Nanobody design against universal stress protein

The target is a universal stress protein, with this sequence: MYQKIVVPIDNSDTAAAAFDHALALAQLAKSELILLHVSDISRATIASSVMPGLDLPSYDEQRDRVEGEIQAMLDRLSLQAQNQGIACSNRLIEQRGGNAADALLKAAALVHADLIVMGTHGYSGFMHLIFGSMAESLLHRTTIPVLLVRLNEDDDE

The starting nanobody, numbered sequentially along the chain like the target, is: QVQLQESGGGLVQPGGSLRLSCAASGLTFGVKLMSWYRQAPGKERELVATTFMDLPLTQYADSVKGRFTISRDNAKNTVSLQMNSLKPEDTAVYYCNLLQFRGGERYEYWGQGTQVTVSS

Modelled complex:
């Protein structure tokens, strides 16, 4: 039980707390961690008709830079886990439209995950909401157990 | 600086009970696992029980399941091990251990140990 743990990652504080909990769980259960990020970068937003006939290398370059930064974060976190003796891999999932929670759950099912550890809010979470939109959508759809991690507002270190 | 202090060890007859306590001081924020380990003479140190400090998740070695119970008092930063139905095979030095995860890093701390002796 809890042998393959999927951890959705972004650069939010709640994702960082979720990662710390996943490390503790993996230490306890000798689990493998799989860090996932679903990137949904729509070409339609940049390919708008505002500047027709122009080459759009800036969209492709911005996408590649953002995804490169996210991949570097995933690699850094994976190395941190590996340096502690915890098996850890990662995957950036590029999606053009559709439901990000579905993409996450499909990836979790493909690796036979038996737990998802995630933050309650992502990068743009709203402080007075109980859950962010990703967590809420995932909870309505999942058949895999989920550990939701909240930030304590008194954590100032 | 984090410090762990065990207490409650002693001599007990087979079938008896003891309660070990581990008081932690100097704790910082982070995800915490507190564990009891034991080491019998000539044996390797082995895990006895582990608990999350902030989740109701625990784990026990098979040799102590149903006899030992780990519990926590977060207000006093204390973890206890209730040991019932003690056997001579439980004779060992018992150590308190803290693993703390913060910012993707792991920090580990040990107590000095407390002797438990089960003999008739």
């Amino acid at each position: 039980m809890y042998q393959k743990i999927v951890v959705p990652i972004d650069n939010s504080d709640t994702a960082a707390a979720a990662f710390d909990h996943a490390l503790a769980l993996a230490q306890l259960a000798k689990s493998e961690l799989i860090l996932l990020h679903v990137s949904d970068i729509s070409r339609a937003t940049i390919a708008s008709s505002v500047m027709p006939g122009l080459d759009l290398p800036s969209y492709d370059e911005q996408r590649d830079r953002v995804e490169g930064e996210i991949q570097a974060m995933l690699d850094r976190l994976s190395l941190q886990a590996q340096n502690q003796g915890i098996a850890c891999s990662n995957r950036l999932i590029e999606q053009r439209g559709g439901n990000a929670a579905d993409a996450l759950l499909k990836a979790a099912a493909l690796v036979h995950a038996d737990l998802i550890v995630m933050g309650t809010h992502g990068y743009s979470g709203f402080m007075h909401l109980i859950f962010g939109s990703m967590a809420e959508s995932l909870l309505h759809r999942t058949t895999i157990p989920v550990l939701l991690v909240r930030l304590n507002e008194d954590d100032d270190e | 600086q984090v410090q762990l202090q065990e207490s409650g060890g002693g001599l007990v007859q087979p079938g008896g009970s003891l309660r070990l306590s581990c008081a932690a001081s100097g704790l910082t924020f982070g995800v915490k696992l507190m564990s009891w380990y034991r080491q019998a003479p000539g044996k390797e140190r082995e895990l006895v029980a582990t608990t999350f400090m902030d989740l109701p998740l625990t784990q026990y070695a098979d040799s102590v399941k149903g006899r030992f119970t780990i519990s926590r008092d977060n207000a006093k930063n204390t973890v206890s091990l209730q040991m019932n139905s003690l056997k001579p095979e439980d004779t060992a030095v018992y150590y308190c251990n803290l693993l703390q995860f913060r910012g993707g890093e792991r920090y580990e701390y040990w107590g000095q140990g407390t002797q438990v002796t089960v003999s008739s």

All structures and binding outcomes here are computed predictions, and none has been tested by experiment.

1. The first candidate makes the replacement Leu57Ala in the nanobody's CDR2, where the leucine only grazes target Leu25. Predicted affinity is lower, and the starting design remains the incumbent. The variant has no reliable binding pose. Despite its light contact, the leucine may help cover a hydrophobic patch that alanine is too short to reach.

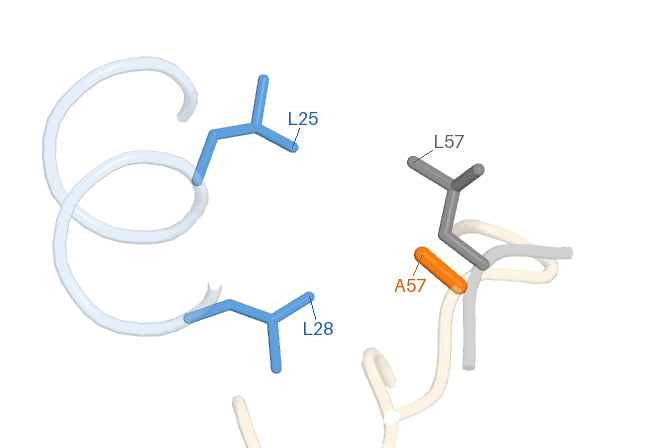
Leu57Ala beside target Leu25 and Leu28, with the old side chain in gray, the new one in orange and target residues in blue. Here and below, any dashes link polar atoms that lie close in one sampled model; the text follows the consensus of the predictions, so the two can differ.

2. Gly104Trp changes a CDR3 glycine whose backbone hydrogen-bonds to target Asp20 and Gln84. The replacement is predicted to diminish binding and is dropped. No convincing pose emerges. A backbone this close to the target probably leaves little room for an indole, and the loop may also need glycine's conformational freedom.

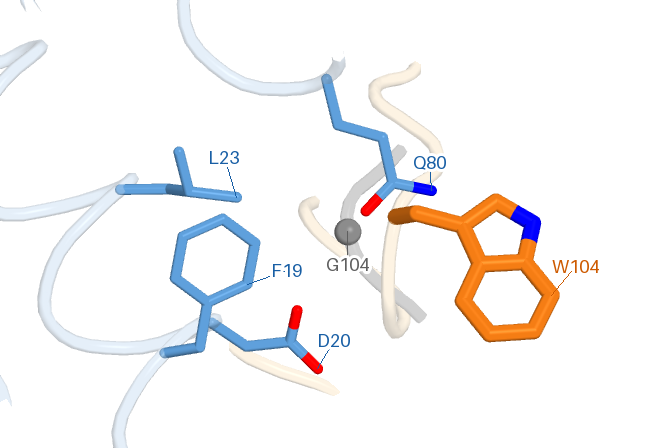
Gly104Trp overlaid on the incumbent's pose, with target Phe19, Asp20, Leu23 and Gln80.

3. In CDR1, Leu33 rests against Ala24 and Gln27 on a target helix, and this candidate carries Leu33Phe. Predicted affinity falls, so the leucine stays. The complex cannot be modelled with confidence. Both residues are hydrophobic, which suggests that the trouble lies in the ring's greater size and rigid shape.

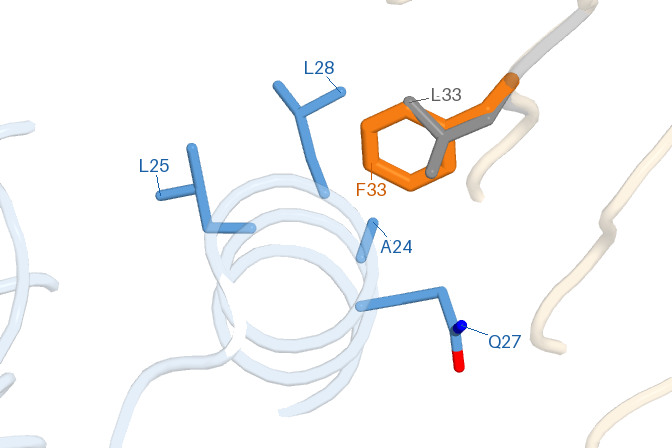
Leu33Phe overlaid on the incumbent's pose, with target Ala24, Leu25, Gln27 and Leu28.

4. Arg106Met replaces a CDR3 arginine that lies against target Gln84. This is expected to enhance affinity, and the candidate becomes the incumbent. Methionine keeps the Gln84 contact and adds target Gln27, while binder Leu33 gains a contact with target Leu28. The arginine had no salt bridge to the target, so a flexible, uncharged chain may do the same packing without the cost of partly burying a charge.

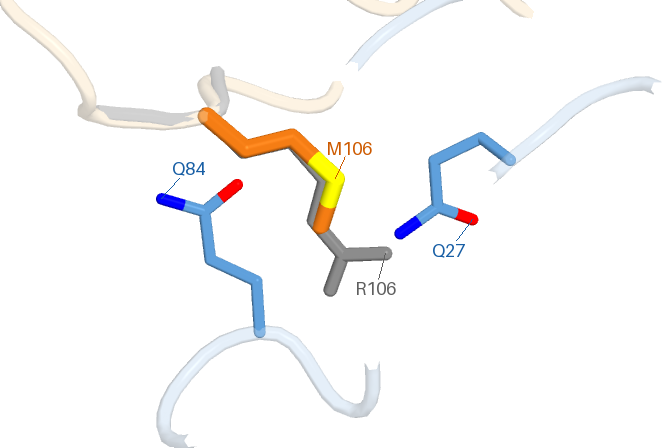
Arg106Met with target Gln27 and Gln84.

5. Gly103His adds a side chain to a CDR3 residue whose backbone hydrogen-bonds to target Asp20. Predicted affinity is about the same, and the incumbent keeps its glycine. Histidine makes the same backbone bond and gains no other contact. This position apparently has room for a side chain, though the imidazole finds no partner.

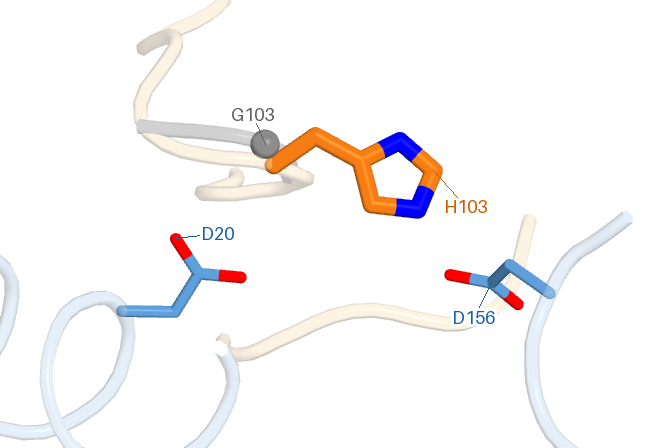
Gly103His with target Asp20 and Asp156.

6. The next replacement is Asp54Ser in CDR2. The aspartate hydrogen-bonded to target His21 in the starting design but has no stable target contact in the incumbent. Predicted affinity rises, and Ser54 is carried forward alongside Met106. Serine only brushes His21, so new contact explains little. The benefit more plausibly comes from removing an unpaired negative charge near the target's acidic C-terminal tail.

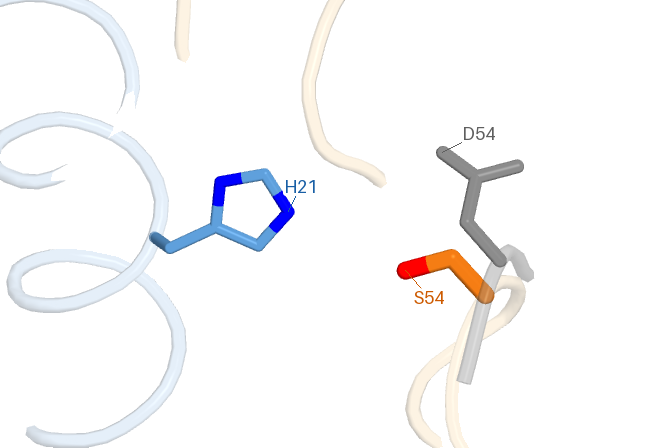
Asp54Ser with target His21.

7. Leu57Val shortens the CDR2 leucine, which now lightly touches both Leu25 and Leu28 of the target. The change is expected to hurt binding and is set aside. Valine packs against Leu28 but no longer reaches Leu25. Together with the alanine result, this suggests that the position needs leucine's length to span the patch.

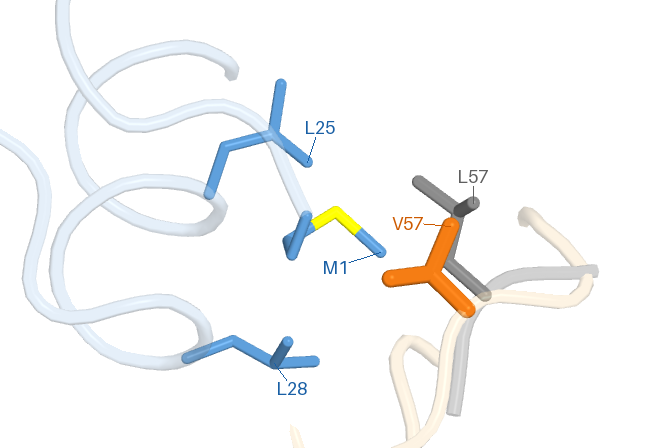
Leu57Val with target Met1, Leu25 and Leu28.

8. Phe101Tyr adds a hydroxyl to the CDR3 ring that lies across target Leu23, Ala24 and Gln27. Predicted affinity is much lower, and phenylalanine is retained. Tyrosine still meets Leu23 and Ala24 but loses Gln27. The hydroxyl probably shifts the ring in a snug site, or is shielded from water without gaining a hydrogen bond in return.

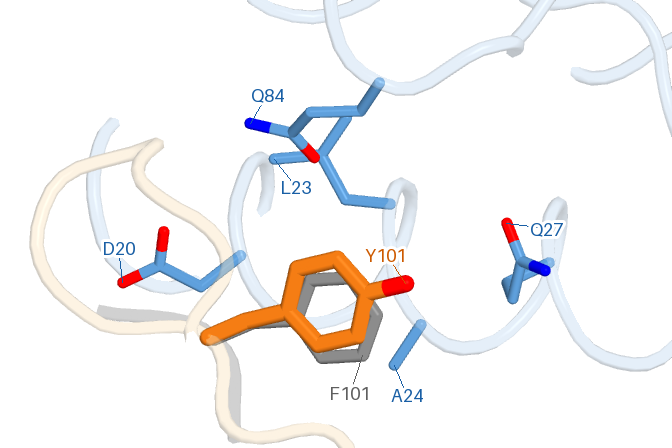
Phe101Tyr with target Asp20, Leu23, Ala24, Gln27 and Gln84.

9. Tyr107Asn alters a CDR3 residue with no persistent target contact. Predicted binding is essentially unchanged, so the incumbent stands. Asparagine also stays clear of the target, although binder Glu105 loses its hydrogen bond to target Gln80. Neither that bond nor the ring at position 107 appears essential.

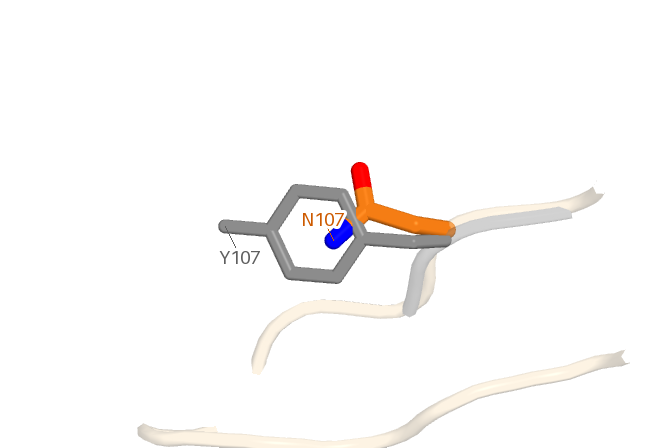
Tyr107Asn, with no target residue close enough to be drawn.

10. Leu33Phe is tried again, now with Ser54 and Met106 in place and the CDR1 leucine contacting target Ala24 and Leu28. It is predicted to diminish binding sharply and is discarded. Once more there is no dependable pose. The same direction in two backgrounds strengthens the inference that the space against this helix is too tight for the ring.

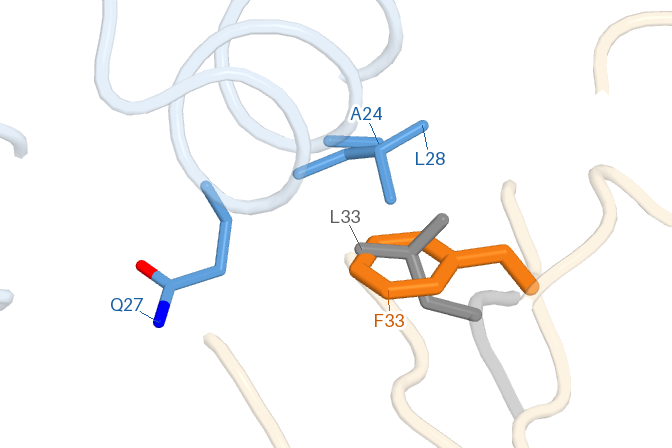
Leu33Phe with target Ala24, Gln27 and Leu28.

11. Ser54Lys puts a long, positive side chain where the CDR2 serine skims target His21. Predicted affinity holds roughly level, and serine stays. Lysine forms a salt bridge with target Asp154, while binder Phe52 loses its contact with His21. The gain and loss may cancel, or an exposed ion pair to the tail may be worth little. Since serine outperforms aspartate and lysine matches serine, avoiding negative charge seems to be what counts here.

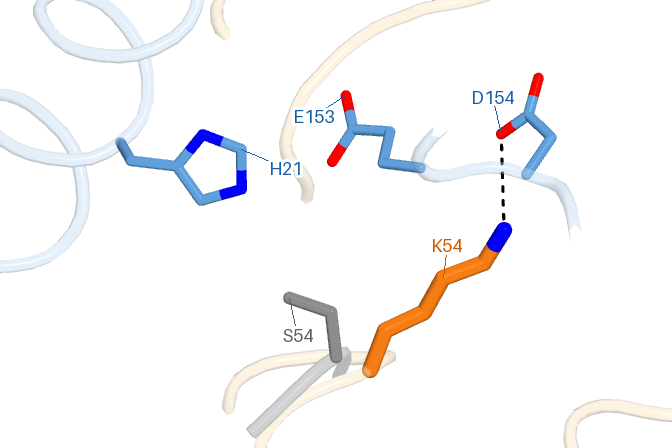
Ser54Lys with target His21, Glu153 and Asp154.

12. Phe52Leu replaces a CDR2 ring that covers target His21, Ala24, Leu25 and Leu28. Predicted affinity is higher, making this candidate the incumbent. Leucine packs against only Ala24 and Leu25, and binder Leu33 loses its Ala24 contact. The contacts therefore do not explain the gain. One possibility is that the smaller side chain lets the loop sit against the helix with less strain.

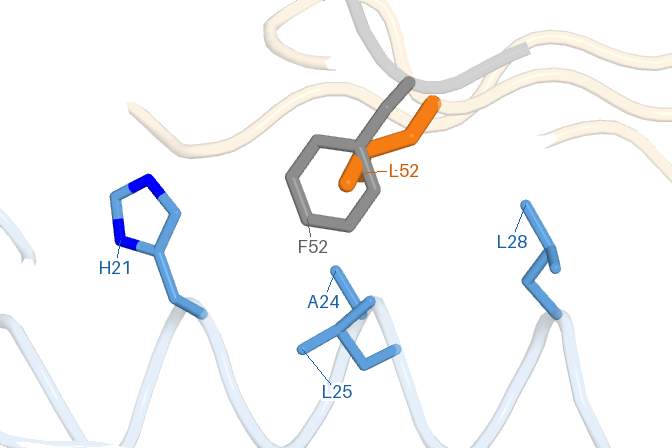
Phe52Leu with target His21, Ala24, Leu25 and Leu28.

13. Thr51Ser removes a methyl group from a CDR2 residue in marginal contact with target Leu28. No clear effect on affinity is predicted, and threonine is kept. Serine touches Leu28 just as lightly. Binder Leu33 regains target Ala24 while binder Leu52 loses target Leu25, which looks like a minor rearrangement of the packing.

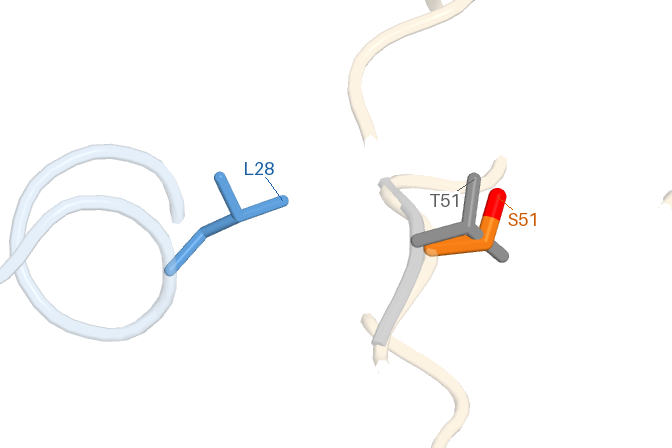
Thr51Ser with target Leu28.

14. Leu52Gly removes the CDR2 side chain that sits against target Ala24 and Leu25. Predicted affinity falls steeply, so Leu52 remains. The variant does not settle into a credible pose. Glycine probably leaves the hydrophobic patch uncovered and loosens the loop. Across the three residues tried here, a medium-sized hydrophobic side chain seems the best fit.

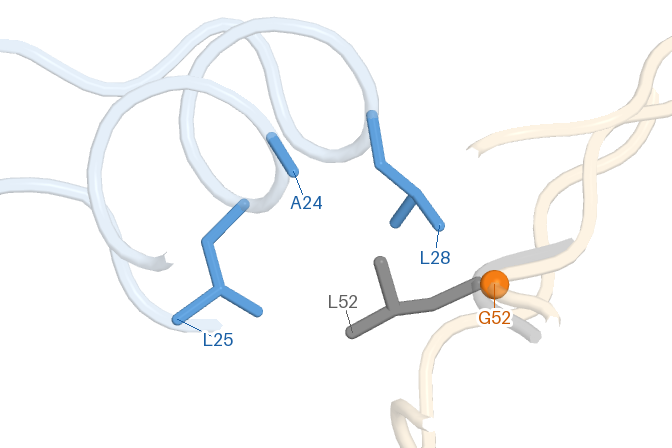
Leu52Gly overlaid on the incumbent's pose, with target Ala24, Leu25 and Leu28.

15. Thr51Ile makes the CDR2 residue at the edge of target Leu28 larger and nonpolar. Predicted affinity stays about level, and the incumbent is unchanged. Isoleucine makes the same faint contact, and binder Leu52 loses target Leu25. With serine, threonine and isoleucine performing alike, this side chain probably contributes little to the interface.

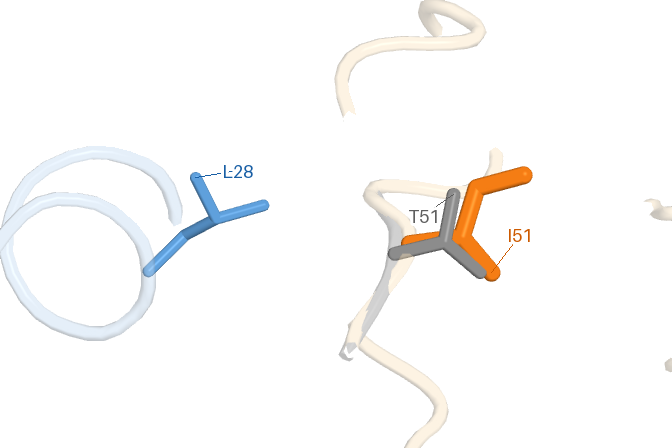
Thr51Ile with target Leu28.

The best design overall is candidate 12, which combines Phe52Leu, Asp54Ser and Arg106Met. Its predicted affinity is much higher than that of the starting design, and its interface is modelled with moderate confidence. Its sequence is: QVQLQESGGGLVQPGGSLRLSCAASGLTFGVKLMSWYRQAPGKERELVATTLMSLPLTQYADSVKGRFTISRDNAKNTVSLQMNSLKPEDTAVYYCNLLQFRGGEMYEYWGQGTQVTVSS

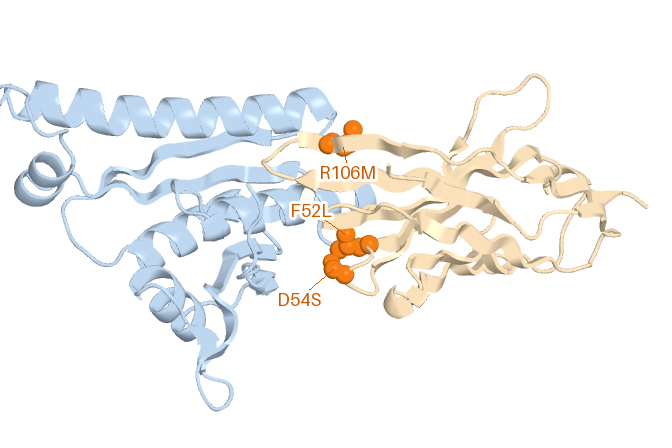
The final complex, with the target in pale blue, the nanobody in pale orange and the side chains that differ from the start as orange spheres.

The predictions favor a binder that fits closely along the target helix from Asp20 to Leu28. Binder Leu33, Thr50 and Gln59 gather around target Leu28, binder Leu52 covers Ala24 and Leu25, and binder Val31 meets Asp20, His21 and Ala24. At the margins, binder Leu55 reaches target Leu147 and Gln59 also touches target Met1. Among the residues tried, leucine is preferred at binder positions 33, 52 and 57, even though Leu57 makes little direct contact. Positions 31, 50, 55 and 59 were not varied, so their preferences are unknown.

In CDR3, the predictions favor phenylalanine at 101, lying across target Asp20, Leu23, Ala24 and Gln27, and uncharged methionine at 106, against Gln84. The backbones of binder residues 103 and 104 hydrogen-bond to target Asp20, and 104 also bonds to Gln84, with glycine the safer choice at 104. Binder positions 51, 103 and 107 tolerate the replacements tried, and 54 accepts serine or lysine.

The predictions argue against phenylalanine at binder positions 33 and 52, tryptophan at 104, a hydroxyl on the ring at 101, negative charge at 54, shorter side chains at 57 and no side chain at 52. Overall they favor hydrophobic groups sized to the helix surface over extra bulk or charge.